# Side-chain swaps in a nanobody against an AbrB/MazE/SpoVT family protein

The target is an AbrB/MazE/SpoVT family DNA-binding domain-containing protein from Bacillales, possibly just one domain of it. The site combines helical surfaces and neighbouring loops, with hydrophobic side chains lying beside charged ones. Every structure and outcome here comes from computation, not measurement.

Target sequence: MNNEMIKSKIIKVSAQRHLVIPKEFYDMLNIGEEVTIELHEGHLVIKPVVKVDEAFAENLLEELVAAGLSGEELLAKFKEVKQMVLNGERPSF

Starting nanobody: QVKLQESGGGLVQPGGSLRLSCASSVPLSAFMAMGWYRQAPGKQRELVAGINFLDATKYADSVKGRFTISRDDAKNTVFLQMNSLTTEDTAVYYCNARSWYRGGNSEYWGQGTQVTVSS

Numbering runs sequentially along each chain, without an antibody scheme. Swaps are always in the nanobody, mostly in its binding loops, CDR1 to CDR3. Each round is compared with the incumbent, the best design so far.

## Round 1: alanine 56 to isoleucine

Ala56 in CDR2 rests against target Ala66 and Ala67. What does a larger hydrophobic side chain do here?

Prediction: The swap is expected to hurt, and the complex cannot be modelled with confidence. This close approach to a helix may leave too little room for branched isoleucine.

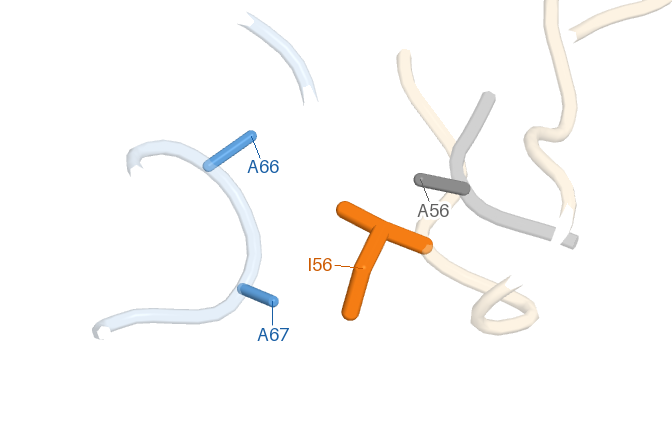
Alanine 56 to isoleucine beside target Ala66 and Ala67, with the old side chain gray, the new one orange and target residues blue. Throughout, dashed lines are the polar contacts of just the one model drawn; the text counts only contacts that most of the models share.

## Round 2: asparagine 52 to threonine, glycine 103 to serine

Asn52 in CDR2 packs against target Glu63 and hydrogen-bonds to both its side chain and backbone. Gly103 in CDR3 has no stable contact. How do two small hydroxyl side chains fare?

Prediction: The pair underperforms in silico, with no reliable pose. Threonine may not reproduce the amide's two bonds, though serine could also contribute.

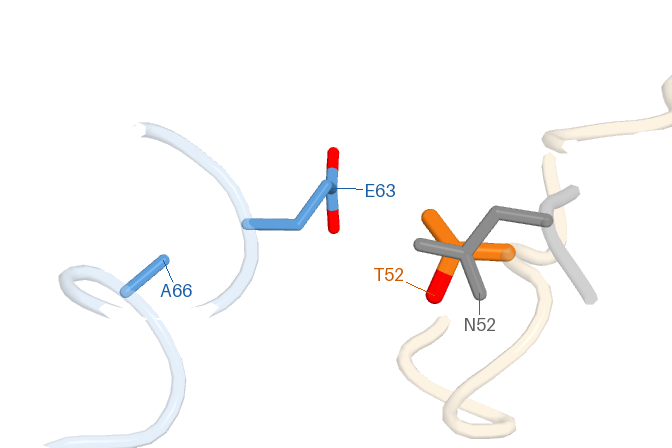
Asparagine 52 to threonine, with target Glu63 and Ala66.

## Round 3: phenylalanine 53 to tryptophan

Phe53 in CDR2 sits among target Leu60, Leu64, Val81, Pro91 and Phe93. What happens with a bigger ring?

Prediction: The design comes out about level, so the incumbent stays. Tryptophan keeps most of those partners, trading Val81 for Glu63. Nanobody Val26 gains contact with target Met28, and nanobody Lys58 forms a salt bridge with Glu63. The patch seems to accept either aromatic.

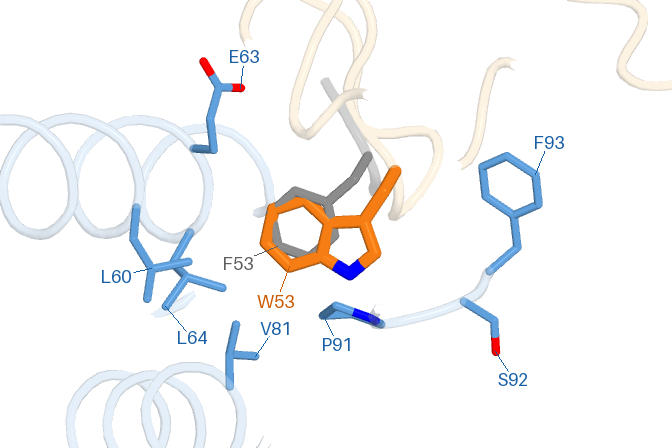
Phenylalanine 53 to tryptophan among target Leu60, Leu64, Val81, Pro91 and Phe93.

## Round 4: phenylalanine 53 to lysine

Can lysine's long, charged chain replace Phe53 in that same hydrophobic cluster, near target Glu63?

Prediction: This is expected to hurt badly, and no dependable pose emerges. Losing the ring and placing a charge among nonpolar groups probably outweighs any attraction to Glu63.

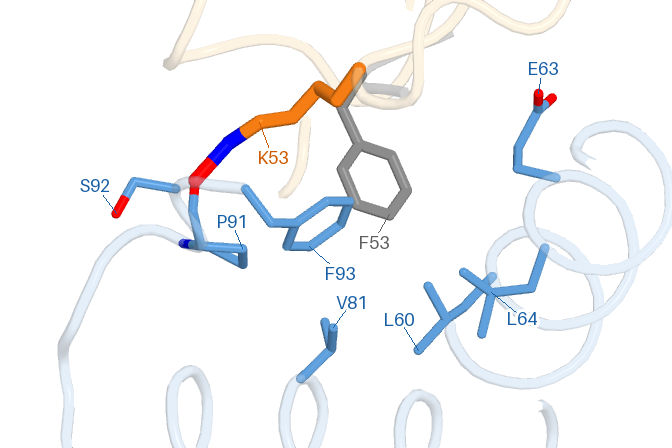
Phenylalanine 53 to lysine, with target Leu60, Glu63, Leu64 and Phe93.

## Round 5: asparagine 52 to valine, tyrosine 101 to leucine

Asn52 bonds to target Glu63, while Tyr101 in CDR3 leans on target Val50. What if both become aliphatic?

Prediction: The variant underperforms in silico, and its placement is uncertain. Valine's side chain cannot hydrogen-bond and leucine lacks a flat ring, so either loss could matter.

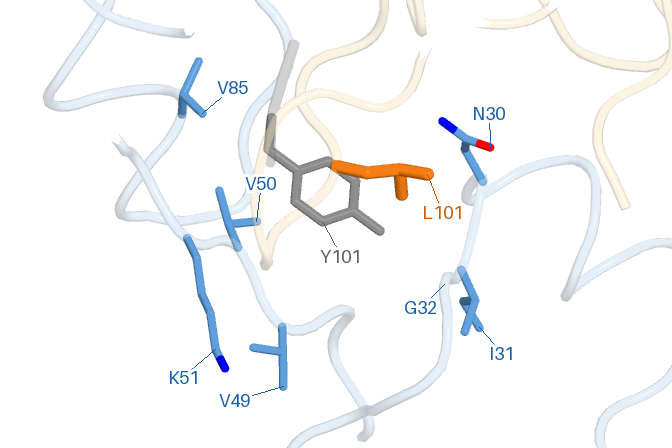
Tyrosine 101 to leucine near target Val50 and Lys51, with the variant laid onto the earlier design's pose.

## Round 6: asparagine 52 to lysine, tryptophan 100 to leucine

Trp100 in CDR3 covers target Val81, Val85 and Pro91. How does shrinking it combine with a positive charge in place of Asn52, facing target Glu63?

Prediction: Together the swaps are expected to hurt. No convincing pose shows why, but lysine may be too long for the amide's place, and leucine offers less hydrophobic surface than tryptophan.

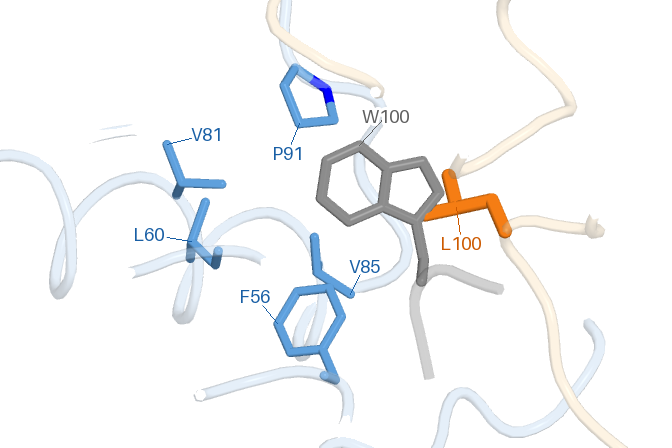
Tryptophan 100 to leucine beside target Val81, Val85 and Pro91.

## Round 7: asparagine 52 to lysine, tyrosine 101 to phenylalanine

Lysine again replaces Asn52 at target Glu63, while Tyr101, on target Val50, loses only its hydroxyl. What does this pairing do?

Prediction: It underperforms in silico, without a trustworthy pose. Suspicion falls on the recurring loss of Asn52, although that change has not been tested alone.

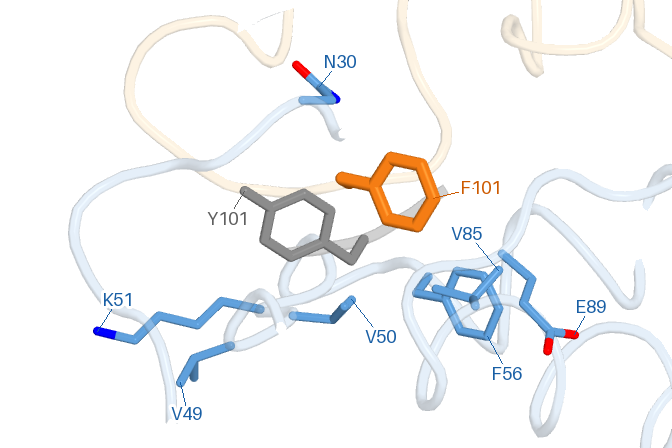
Tyrosine 101 to phenylalanine near target Val50, Val85 and Glu89.

## Round 8: aspartate 55 to asparagine, tyrosine 101 to histidine

Asp55 in CDR2 only grazes target Phe93, and Tyr101 lies against target Val50. What follows from neutralizing the first and giving the second a smaller ring?

Prediction: Little change is expected, and neither swap is kept. Asn55 has no lasting contact, and His101 merely brushes target Asn30, Val49 and Val50. New packing between nanobody Ser29 and target Arg90 may offset the lighter contact.

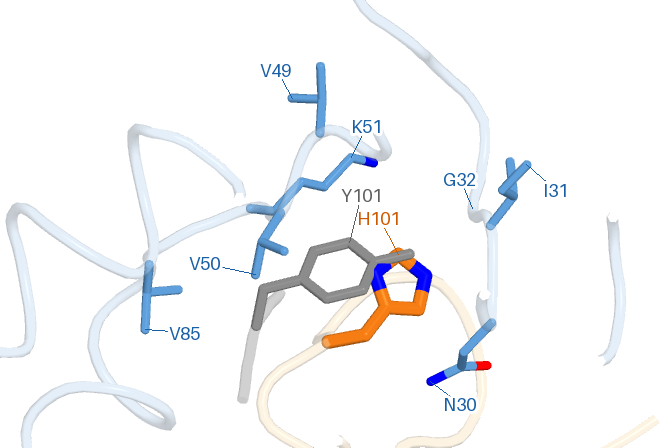
Tyrosine 101 to histidine near target Asn30, Val49 and Val50.

## Round 9: aspartate 55 to isoleucine

What does a hydrophobic replacement make of Asp55's faint contact with target Phe93?

Prediction: The variant roughly matches the incumbent in silico and is set aside. Ile55 finds no consistent partner, suggesting that this position lies outside the working interface.

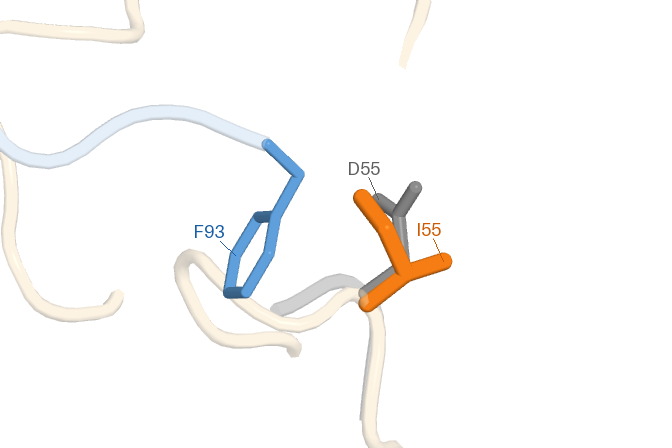
Aspartate 55 to isoleucine near target Phe93.

## Round 10: arginine 102 to aspartate

Arg102 in CDR3 packs against target Lys51. What does reversing its charge do?

Prediction: The swap is expected to help, and this design becomes the incumbent. Asp102 itself holds no stable contact. However, nanobody Trp100 reaches target Arg90, and the nanobody's Gly103 backbone and Asn105 hydrogen-bond to target Asn59. Nanobody Met32 and Phe53 lose contact with target Phe56 and Leu64, respectively. Relieving repulsion beside Lys51 may let CDR3 settle differently.

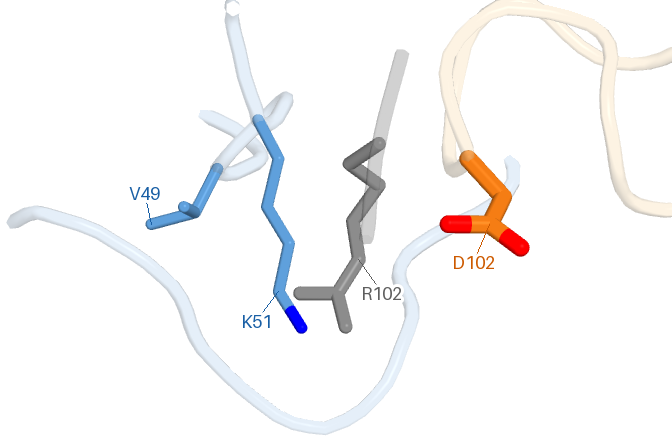
Arginine 102 to aspartate, with target Val49 and Lys51.

## Round 11: asparagine 52 to glutamine, asparagine 105 to leucine

Asn52 bonds to target Glu63, and Asn105 in CDR3 now bonds to target Asn59. What if the first amide is lengthened and the second removed?

Prediction: The pair underperforms heavily in silico, leaving the pose unresolved. Glutamine's extra carbon may misplace its amide, while leucine's side chain cannot bond to Asn59.

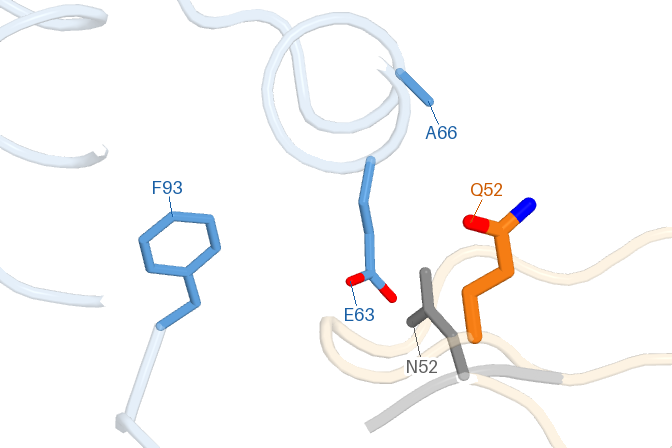
Asparagine 52 to glutamine, with target Glu63, Ala66 and Phe93.

## Round 12: asparagine 52 to aspartate, glycine 104 to threonine

Gly104 in CDR3 lightly touches target Asn59. How does giving it a side chain combine with an acid of Asn52's shape at target Glu63?

Prediction: These swaps are expected to hurt greatly, and no credible pose is found. Aspartate would set one negative charge against another, and threonine may restrict a turn that needs glycine's flexibility.

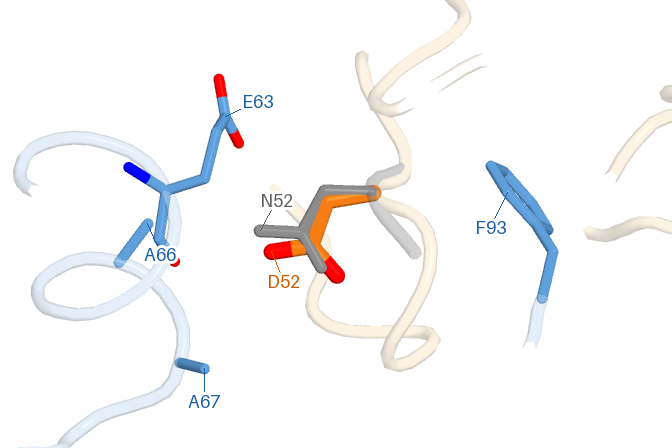
Asparagine 52 to aspartate near target Glu63, with the variant laid onto the earlier design's pose.

## Round 13: serine 29 to glycine, phenylalanine 53 to leucine

Ser29 in CDR1 skims target Arg90 and Phe93, while Phe53 contacts target Leu60, Val81, Pro91 and Phe93. What happens when both get smaller?

Prediction: The design underperforms in silico. Gly29 grazes target Arg90 and Pro91, and Leu53 packs only against target Glu63 and Phe93. Nanobody Leu54 picks up target Leu64 and Phe93, but nanobody Arg71 loses Phe93 and Trp100 loses Arg90. Leucine seems to underfill the patch, though glycine may share responsibility.

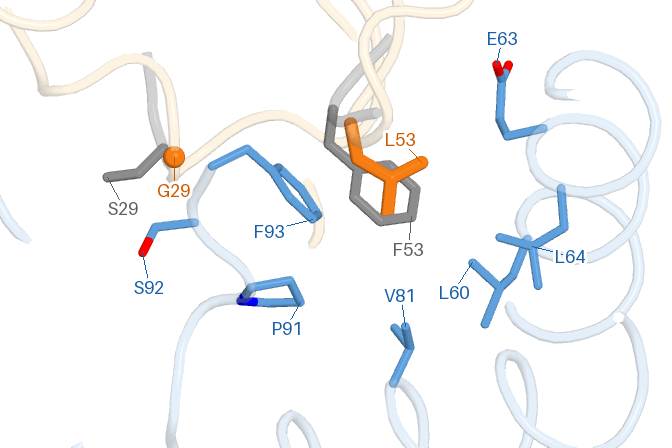
Phenylalanine 53 to leucine, made with serine 29 to glycine, near target Leu60, Glu63, Pro91 and Phe93.

## Round 14: phenylalanine 53 to isoleucine

How does isoleucine, as the only swap, handle Phe53's contacts with target Leu60, Val81, Pro91 and Phe93?

Prediction: It is expected to hurt severely, with no confident placement on the target. Hydrophobicity alone appears insufficient, perhaps because a short, branched chain cannot span what a ring does.

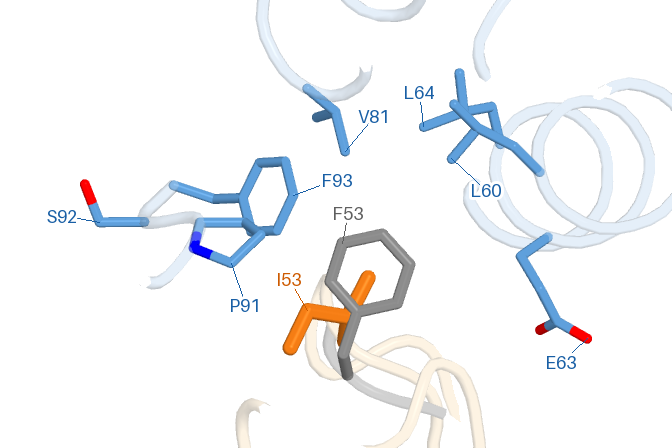
Phenylalanine 53 to isoleucine among target Leu60, Val81, Pro91 and Phe93.

## Round 15: alanine 33 to isoleucine, phenylalanine 53 to threonine

Ala33 in CDR1 has slight contact with target Glu63 and Phe93. What if it grows while Phe53, in the hydrophobic cluster, becomes small and polar?

Prediction: The variant underperforms by a wide margin in silico and lacks a reliable pose. Losing the ring fits the earlier pattern, but crowding by Ile33 cannot be excluded.

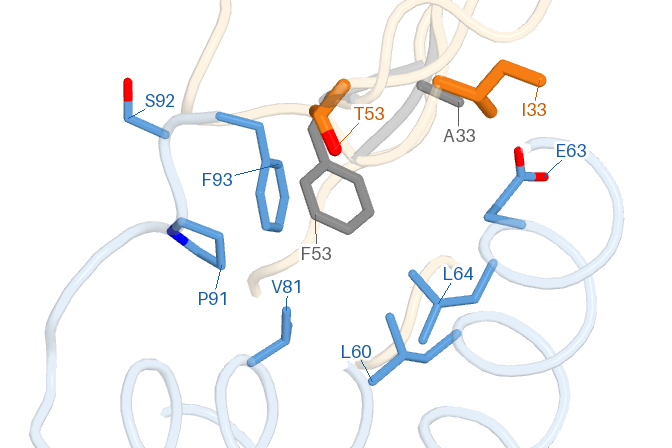
Phenylalanine 53 to threonine, made with alanine 33 to isoleucine, near target Leu60, Glu63 and Phe93.

## Round 16: valine 26 to threonine

Val26 in CDR1 rests on target Asp27. What does a similarly shaped side chain with a hydroxyl do?

Prediction: The expected effect is about neutral, and the incumbent stands. Thr26 hydrogen-bonds to the backbone of target Asp27 and Met28. Those bonds may simply replace ones otherwise made with water.

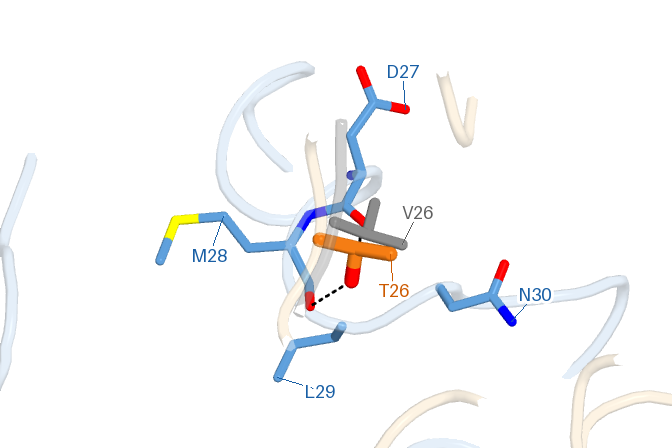
Valine 26 to threonine beside target Asp27 and Met28.

## Round 17: glycine 103 to arginine

Gly103 hydrogen-bonds through its backbone to target Asn59. How does a long, positive side chain fare here?

Prediction: It outperforms the incumbent in silico and is carried forward alongside Asp102. Arg103 hydrogen-bonds to the backbone of target Leu29, Asn30 and Val49, and packs against Asn30 and Pro48. Nanobody Met32, Ala33 and Phe53 regain packing with target Phe56, Glu63 and Leu64, respectively. Nanobody Arg98 and Ser99 lose their bonds to target Asn59 and Asn30, and Tyr101 leaves target Gly32. Arginine's reach and multiple hydrogen-bond donors probably suit this cluster of backbone carbonyls.

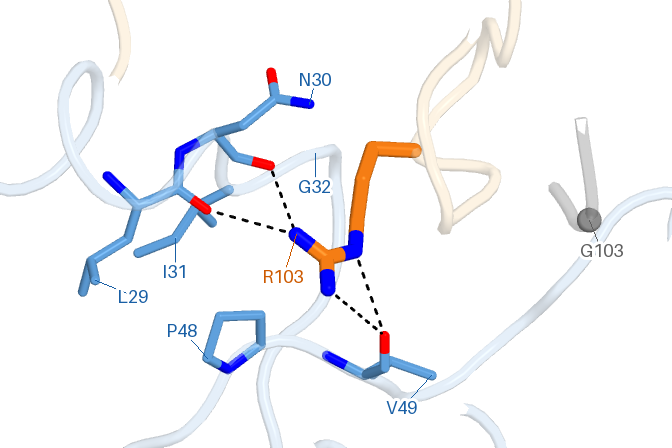
Glycine 103 to arginine near target Leu29, Asn30, Pro48 and Val49, with the old binder laid onto the new pose.

## Round 18: valine 26 to threonine, tyrosine 101 to tryptophan

Val26 now just brushes target Asp27 and Met28. Tyr101 packs against target Val50, Val85 and Gly88 and bonds to the backbone of Val85 and Glu89. What do a hydroxyl at the first position and a larger ring at the second achieve?

Prediction: The pair is expected to help, and both swaps are kept. Trp101 extends its packing to target Lys51, Glu89 and Arg90, retaining only the hydrogen bond to Val85. Thr26 bonds to the backbone of target Asp27. Nanobody Pro27 meets target Met28, Ser29 bonds to target Arg90, and Gln1 shifts its bond from target Asp27 to Tyr26, while Trp100 loses target Phe56. Threonine alone was neutral in an earlier design, so the broader ring is the likelier contributor, but this round does not separate them.

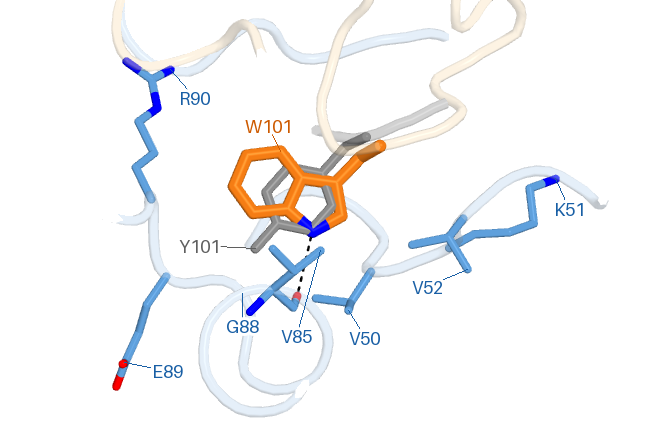
Tyrosine 101 to tryptophan among target Val50, Lys51, Val85, Glu89 and Arg90.

## The resulting design

The best design overall carries Thr26, Trp101, Asp102 and Arg103. It far outperforms the starting nanobody in silico, and its predicted interface is confident.

Final nanobody: QVKLQESGGGLVQPGGSLRLSCASSTPLSAFMAMGWYRQAPGKQRELVAGINFLDATKYADSVKGRFTISRDDAKNTVFLQMNSLTTEDTAVYYCNARSWWDRGNSEYWGQGTQVTVSS

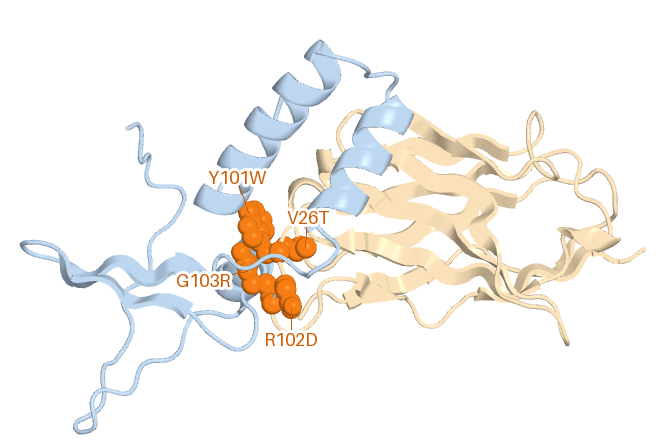
The whole final complex, with the target pale blue, the nanobody pale orange and side chains that differ from the start as orange spheres.

## What this target wants

The predictions favor an aromatic at nanobody position 53, against target Leu60, Leu64, Val81, Pro91 and Phe93. Phenylalanine and tryptophan serve about equally, whereas every design with an aliphatic, polar or charged replacement underperforms. Nearby, they favor keeping position 56 small and retaining Asn52 at target Glu63, although every replacement of Asn52 came with a second swap.

In CDR3, the modelled interface favors broad rings at 100 and 101 around target Val85, aspartate over arginine at 102 beside target Lys51, and arginine at 103 to reach the target's backbone. Nanobody Met32 and Arg98 also make contacts, but remain untested. Position 55 appears tolerant, and threonine at 26 offers little by itself. The changes to avoid, on these predictions, are losing the ring at 53, adding bulk at 56 and disturbing the amide at 52.